User: A leucine flanked by charged and polar side chains sits in a helical patch of ParE, a plasmid stabilization system protein from Bacteroidales. I have a nanobody designed against that patch.

Target sequence: MVIKWLAPSRQSLKDIVAYYKKEYAENAALKLITEIRTSVERLKEFPELAAVEPLLMSRDKTYRSLVVTKTYKVIYYIENDIINISDIWDCRQSPETNKKKIKE

Starting nanobody: QVQLQESGGGLVQAGGSLRLSCTTSGLTSSIYSLSWFRQAPGEEREFVGAISSSSGSTDYADSVKGRFTISRDNAKNTFYLQMNSLKTEDTAVYYCAALVRDPRTGSPGPIYWGQGTQVTVSS

Backbone model:
């Protein structure tokens, strides 16, 4: 299977860097991004590794959420043998804020 | 084309030291960070440590703190993992990795990986 990073997920990676951008905080952001990308690569072998995301069960696509750290998870769906990385959720944000980042 | 090549792996006795090197080439984009990972047979790939390209700040997994040190030589496009006080549980294939800035989008990624170098620590 092929991994495709959709525009919102690419923006979320940039936002993570911007949020942690200080001398010592930047290193933590870069480690986190490496962990996110490494975890996503496991989906090539185990595409249904993550559970269906309850907050998005009403949507047309079957969204799944892959937990990467205690604070971040990757939102994706599988379509036509493509793993579409839709967003990265900060679990400290409200469920409503995170849900709105995924458009209908 | 971006390439990473590890070297310096081998067999060493517990309590010994080893220095791994990773040479980078073909970089046309900014690097965000350079990292070391390791994988023992039957286990998932594990983070060892990283160095930020911009700040030079380092970070390490708890299992290696105080024993392993990352440094770089920008003139040689090489970064190093100095491993001291080696233990049998440090036995693994060690991979270097580069997190690169995508010049079109500015997004962090992709990650380029080396082929790996074996480190074996005997008792």
């Amino acid at each position: 299977m092929v991994i495709k990073w959709l525009a919102p997920s690419r923006q979320s990676l940039k936002d993570i860097v911007a949020y942690y951008k200080k001398e010592y905080a930047e290193n933590a952001a870069l480690k986190l991004i490496t962990e996110i990308r490494t975890s996503v690569e496991r989906l090539k072998e185990f595409p249904e590794l993550a559970a269906v995301e309850p907050l998005l069960m009403s949507r047309d696509k079957t969204y799944r959420s892959l937990v990467v750290t205690k604070t971040y998870k990757v939102i994706y769906y599988i379509e036509n043998d493509i793993i579409n990385i839709s967003d990265i959720w900060d679990c400290r944000q409200s469920p409503e804020t995170n849900k709105k980042k995924i458009k209908e | 084309q971006v390439q990473l090549q590890e070297s310096g792996g081998g067999l060493v006795q517990a309590g010994g030291s080893l220095r791994l090197s990773c040479t980078t080439s073909g970089l046309t984009s900014s690097i965000y960070s350079l990292s070391w990972f390791r994988q023992a047979p039957g286990e998932e790939r594990e983070f060892v440590g990283a160095i930020s390209s911009s700040s030079g700040s380092t970070d390490y997994a708890d299992s290696v703190k105080g024993r392993f040190t990352i440094s770089r030589d920008n003139a040689k496009n090489t970064f190093y993992l100095q491993m001291n006080s080696l233990k049998t549980e440090d036995t693994a294939v060690y991979y270097c990795a580069a997190l690169v800035r995508d010049p079109r989008t500015g997004s962090p990624g992709p990650i380029y990986w080396g082929q790996g170098t074996q480190v074996t620590v005997s008792s």

How do the two fit together?

Advisor: The structures here are models, so every effect on binding is a prediction rather than a measurement. Numbering runs sequentially along each chain, with no antibody scheme.

That leucine is the target's L30, and the nanobody's Y32 and S33 lie against it. From CDR3, L99 meets the target's I33, T105 and S107 meet R10 and K14, P108 rests on L13, K14 and I33, and I111 covers T34 and R37. CDR2 reaches the target's E26 and N27, while the framework touches K31, T34 and R42.

User: Take the starting nanobody as the working design. What does T105V in CDR3 do?

Advisor: It ranks far worse. The binder's T105 lies against the target's R10 and makes a backbone hydrogen bond to K14, but with valine the complex has no reliable placement. Valine is nearly the same shape, with a methyl in place of the hydroxyl. That hydroxyl may support the loop or suit its charged surroundings, though the contacts don't show which.

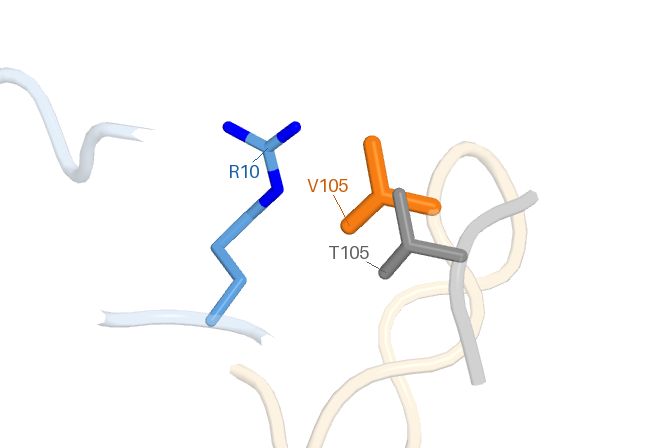
Close-up of T105V near R10, with the old side chain in gray, the new one in orange and the target in blue. The close-ups each come from a single predicted structure, whose polar contacts are dashed; some don't hold up in repeat predictions, and the text doesn't count them.

User: What about I111Q, further along that loop?

Advisor: This also ranks far worse, and is dropped. Isoleucine lies across the target's T34 and R37, whereas the glutamine variant cannot be docked with confidence. Both target residues have carbon surfaces despite their polar groups, so a branched hydrocarbon probably suits them better than a flexible amide.

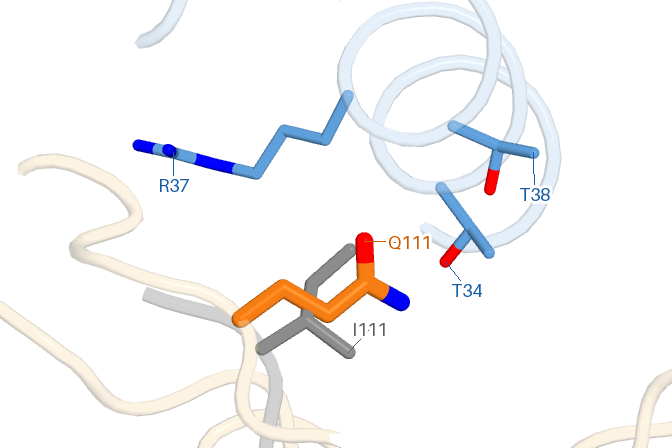
The I111Q swap beside the target's T34, R37 and T38.

User: How does S57R in CDR2 fare?

Advisor: The ranking is about the same. Serine only grazes the target's N27. Arginine hydrogen-bonds to the backbone of Y24, and the binder's backbone at positions 57 and 52 bonds to N27. Exposed hydrogen bonds compete with water, which may be why these bring no predicted gain. Serine stays.

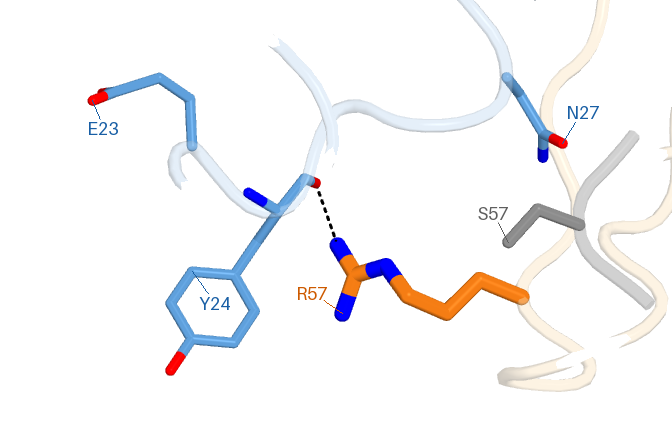
Position 57 in the S57R swap, with the target's E23, Y24 and N27.

User: And T58I, next door?

Advisor: It ranks level with the working design and is not kept. Threonine and isoleucine both just brush the target's N27, so the extra hydrocarbon seems to find nothing to cover.

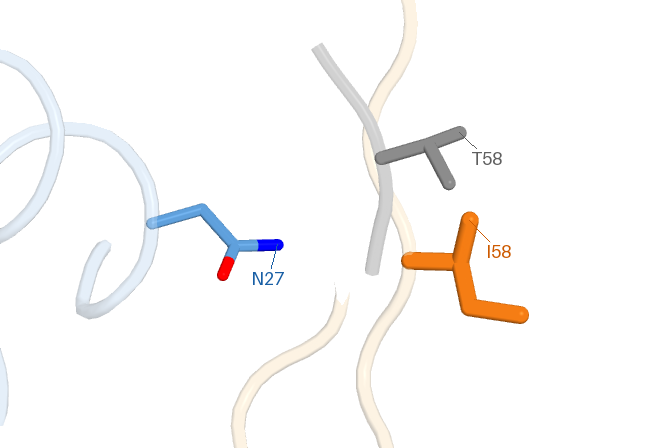
T58I shown with the target's N27.

User: Back in CDR3, what happens with L99V?

Advisor: The design ranks far worse. The binder's L99 makes a hydrophobic contact with the target's I33, and with valine there is no dependable model of the complex. Valine is shorter and branches closer to the backbone, so it plausibly cannot span the same gap. Leucine remains.

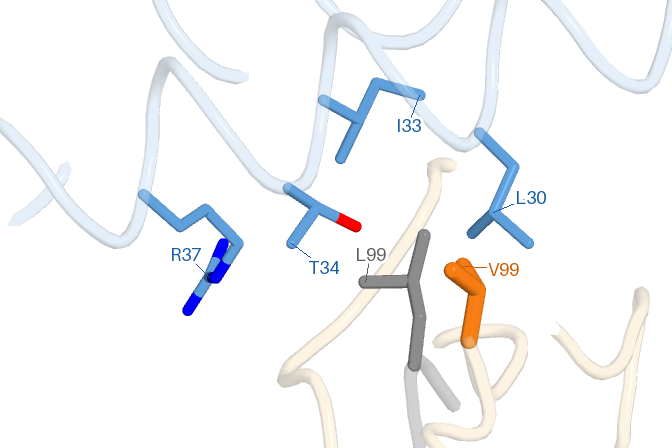
The L99V swap among the target's L30, I33, T34 and R37.

User: Does the same shortening matter for I51V in CDR2?

Advisor: The ranking hardly moves. The binder's I51 skims the target's N27, and valine makes no consistent contact at all. There appears to be little to lose here, and the working design is unchanged.

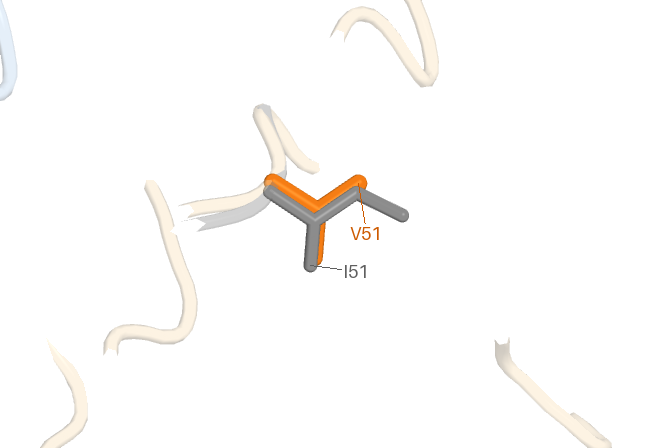
Close-up of I51V, with no target residue near enough to be drawn.

User: What comes of S52A?

Advisor: It ranks better and becomes the working design. Serine and alanine make the same faint contacts with the target's E26, N27 and L30, so the contacts don't explain the gain. One possibility is that a hydroxyl partly shielded near L30 costs more to strip of water than it earns back.

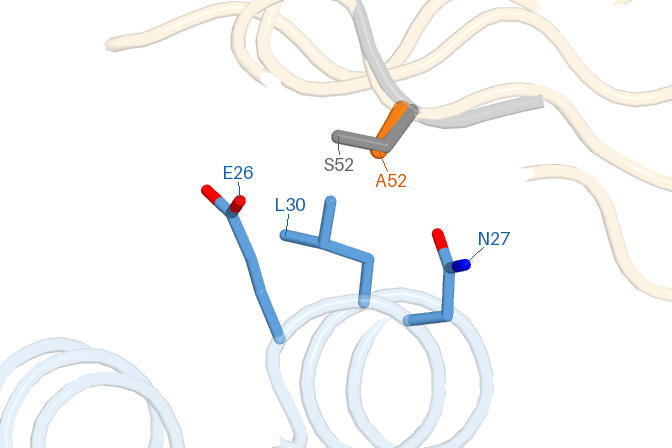
S52A with the target's E26, N27 and L30.

User: With A52 in place, how does S33Y in CDR1 do?

Advisor: This trial ranks about even. Serine touches the target's L30, and tyrosine extends the contact to K31. An aromatic ring can lie along a leucine and the carbon stem of a lysine, but in this design that yields no predicted advantage, so S33 stays.

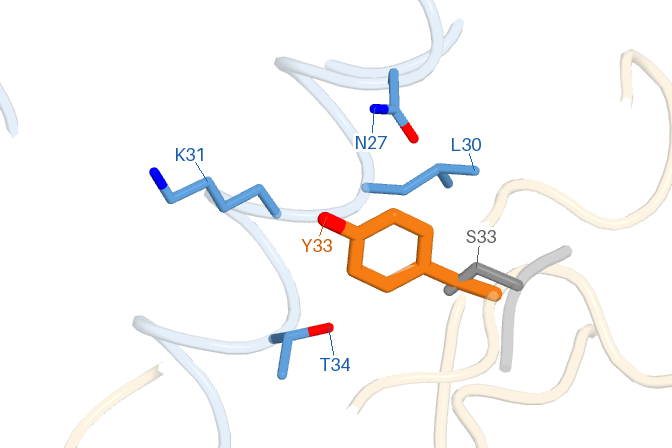
The S33Y swap facing the target's N27, L30, K31 and T34.

User: What does S53R in CDR2 do?

Advisor: It ranks worse and is discarded. Neither serine nor arginine keeps a contact with the target, although the binder's W113 newly meets the target's T38. A long, charged side chain might disturb CDR2, but the contacts leave the loss unexplained.

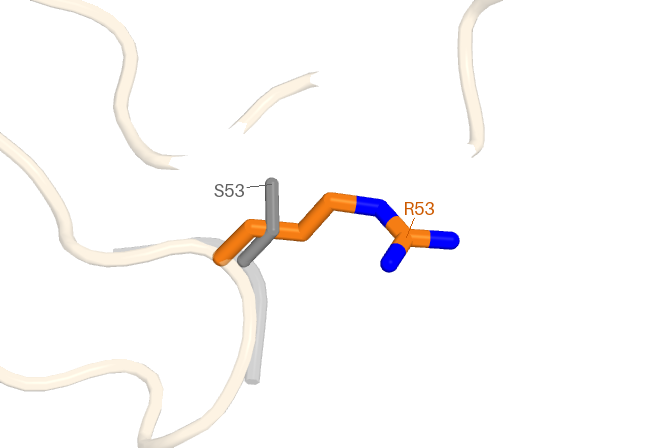
Close-up of S53R, where no target residue lies within drawing range.

User: And S107W in CDR3?

Advisor: Tryptophan ranks worse than serine. In the working design, S107 rests against the target's R10, while the big ring spreads over W5, R10, L13, K14 and R37. The binder's G109 also gains a backbone hydrogen bond to R37, and its W113 reaches T38, but T105 loses its packing against R10. The bulk seems to shift the loop in a way the added surface doesn't repay, so serine is retained.

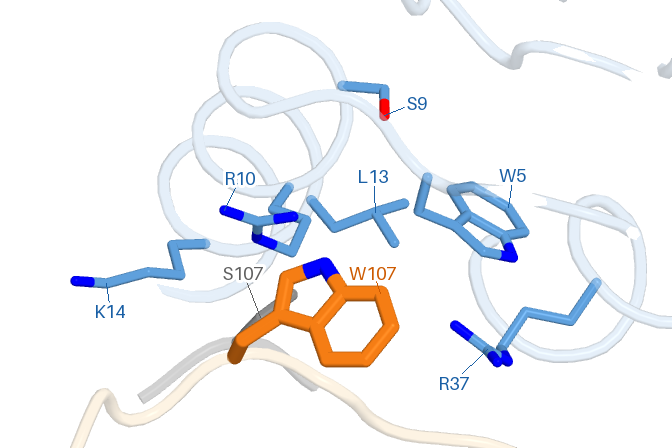
S107W with the target's W5, S9, R10, L13, K14 and R37.

User: What if Y32L in CDR1 and I111V in CDR3 are made together?

Advisor: The pair ranks far better, and both swaps join A52 in the working design. The binder's Y32 lies against the target's L30, which leucine only grazes. Valine keeps isoleucine's contacts with T34 and R37 and, unlike glutamine, is still branched and nonpolar. Smaller side chains may let the surfaces settle together more easily, but this trial cannot divide the credit between the swaps.

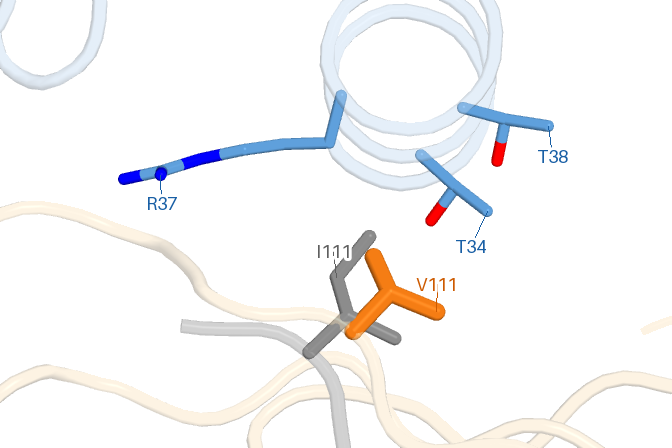
The I111V swap next to the target's T34, R37 and T38.

User: How does A52I compare with that design?

Advisor: It ranks much the same, so alanine stays. Isoleucine turns light touches on the target's E26, N27 and L30 into real packing, while the binder's S57 loses a backbone hydrogen bond to N27. The two effects may cancel. Taken with S52A, this suggests that being nonpolar matters more here than size.

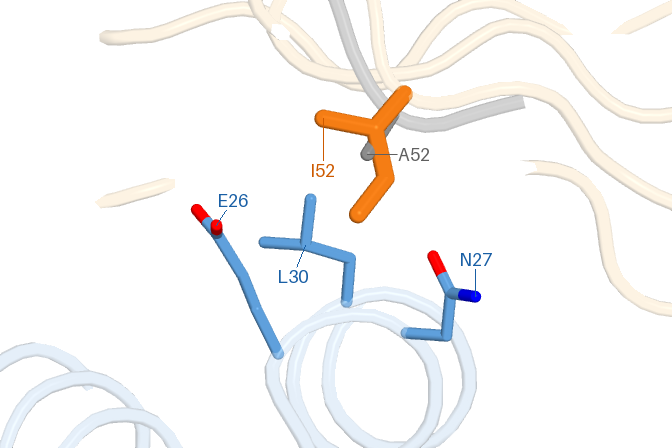
A52I alongside the target's E26, N27 and L30.

User: What does S33Y do now that L32 and V111 are present?

Advisor: This time it ranks better and enters the working design. Tyrosine again covers the target's L30 and K31, where serine meets only L30. Elsewhere, the binder's F37 comes off the target's T34, and its D59 comes off N27. Since the same swap is neutral in the earlier design, its value appears to depend on L32, V111 or both. The smaller neighbor at 32 may give the ring room to settle.

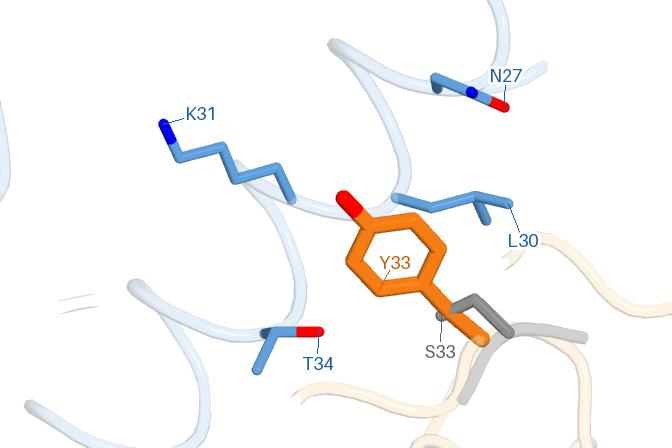
S33Y in the updated design, with the target's N27, L30, K31 and T34.

User: What about L32Y, which restores the original residue?

Advisor: Going back ranks worse. Tyrosine regains packing on the target's L30, which leucine scarcely reaches, yet the fuller contact does not help. Two adjacent rings may crowd each other, or tyrosine may hold this loop less favorably. The trial isolates a predicted benefit of L32, at least beside Y33, and leucine stays.

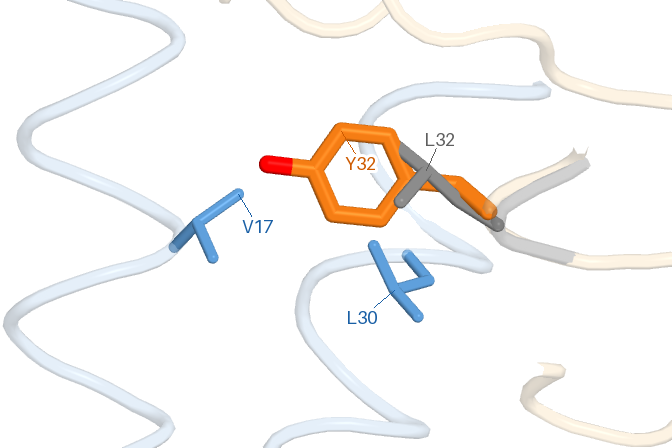
The L32Y swap with the target's V17 and L30.

User: How do Y33M and S107R fare as a pair?

Advisor: Together they rank far worse, and neither is kept. Beforehand, the binder's Y33 covers the target's L30 and K31, while S107 sits against R10 and hydrogen-bonds to its backbone. Afterward, no trustworthy binding arrangement emerges. Methionine gives up the flat ring, and arginine brings bulk and positive charge near the target's R10 and K14. Either could be responsible, or both.

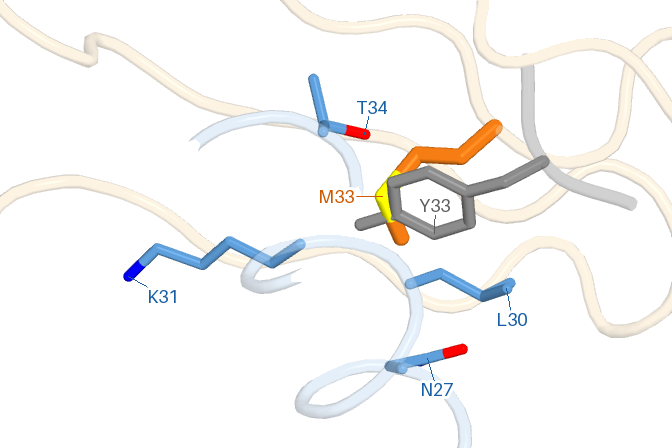
The Y33M swap near the target's N27, L30, K31 and T34.

User: What is the effect of G109F in CDR3?

Advisor: It ranks far worse, so glycine stays. G109 only brushes the target's R37, whereas phenylalanine contacts L13, K14, V17 and I33 and makes a backbone hydrogen bond to R37. The binder's G106 also gains a backbone bond to R10, S107 meets W5, and F37 returns to T34.

In exchange, the binder's T105 loses its backbone bond to K14, S107 loses its bond to the backbone of R10, and P108 leaves I33. The ring seems to take over the hydrophobic surface that proline uses, displacing the loop. Glycine may also permit a turn that phenylalanine resists.

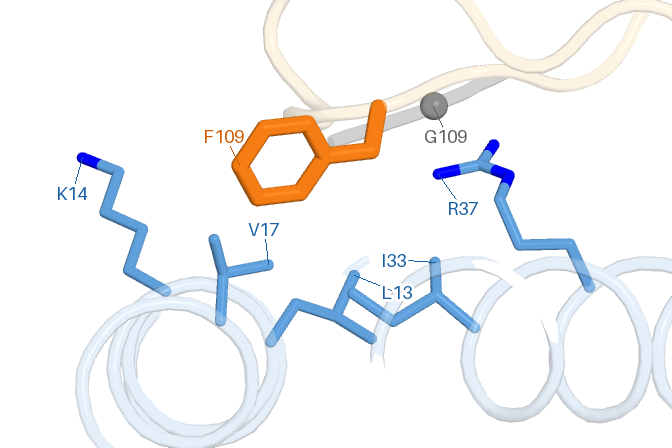
G109F among the target's L13, K14, V17, I33 and R37.

User: Which design is best overall?

Advisor: The one carrying Y32L, S33Y, S52A and I111V. It ranks far better than the starting nanobody, and its predicted interface is confident.

Final nanobody: QVQLQESGGGLVQAGGSLRLSCTTSGLTSSILYLSWFRQAPGEEREFVGAIASSSGSTDYADSVKGRFTISRDNAKNTFYLQMNSLKTEDTAVYYCAALVRDPRTGSPGPVYWGQGTQVTVSS

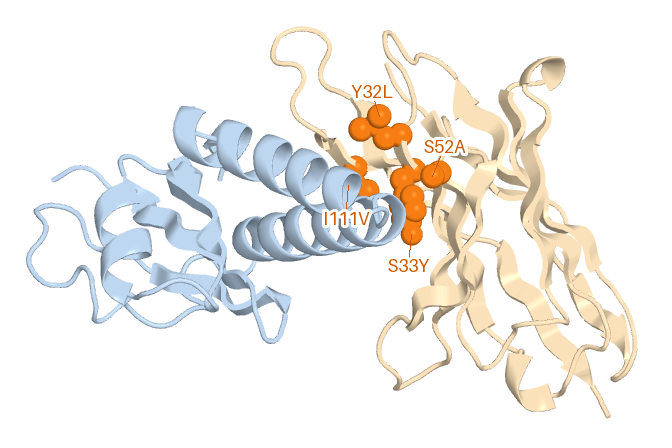
The whole final complex, with the target in pale blue, the binder in pale orange and the side chains that differ from the start as orange spheres.

User: So what does this target want from a binder?

Advisor: The predictions favor a closely fitted CDR3 lying along the helices. That means threonine at 105 and a small serine at 107 against the target's R10, with the backbone of 105 bonding to K14. P108 covers the target's L13, K14 and I33, with glycine beside it at 109. Position 99 favors leucine's reach toward L30 and I33, and 111 suits a branched hydrocarbon on T34 and R37, though valine's advantage over isoleucine is never tested alone.

Around the target's L30 and K31, the models prefer tyrosine at 33 with leucine at 32, and a nonpolar residue at 52, where alanine is enough. The binder's F47 on K31, S57 bonding to N27 and W113 on T38 complete the interface. The swaps tried at 51, 57 and 58 make little difference.

The predictions argue against valine at 99 or 105, glutamine at 111, arginine at 53, large rings at 107 or 109, and M33 combined with R107. Added contact is a poor guide here, especially when it costs CDR3 its existing hold on the target.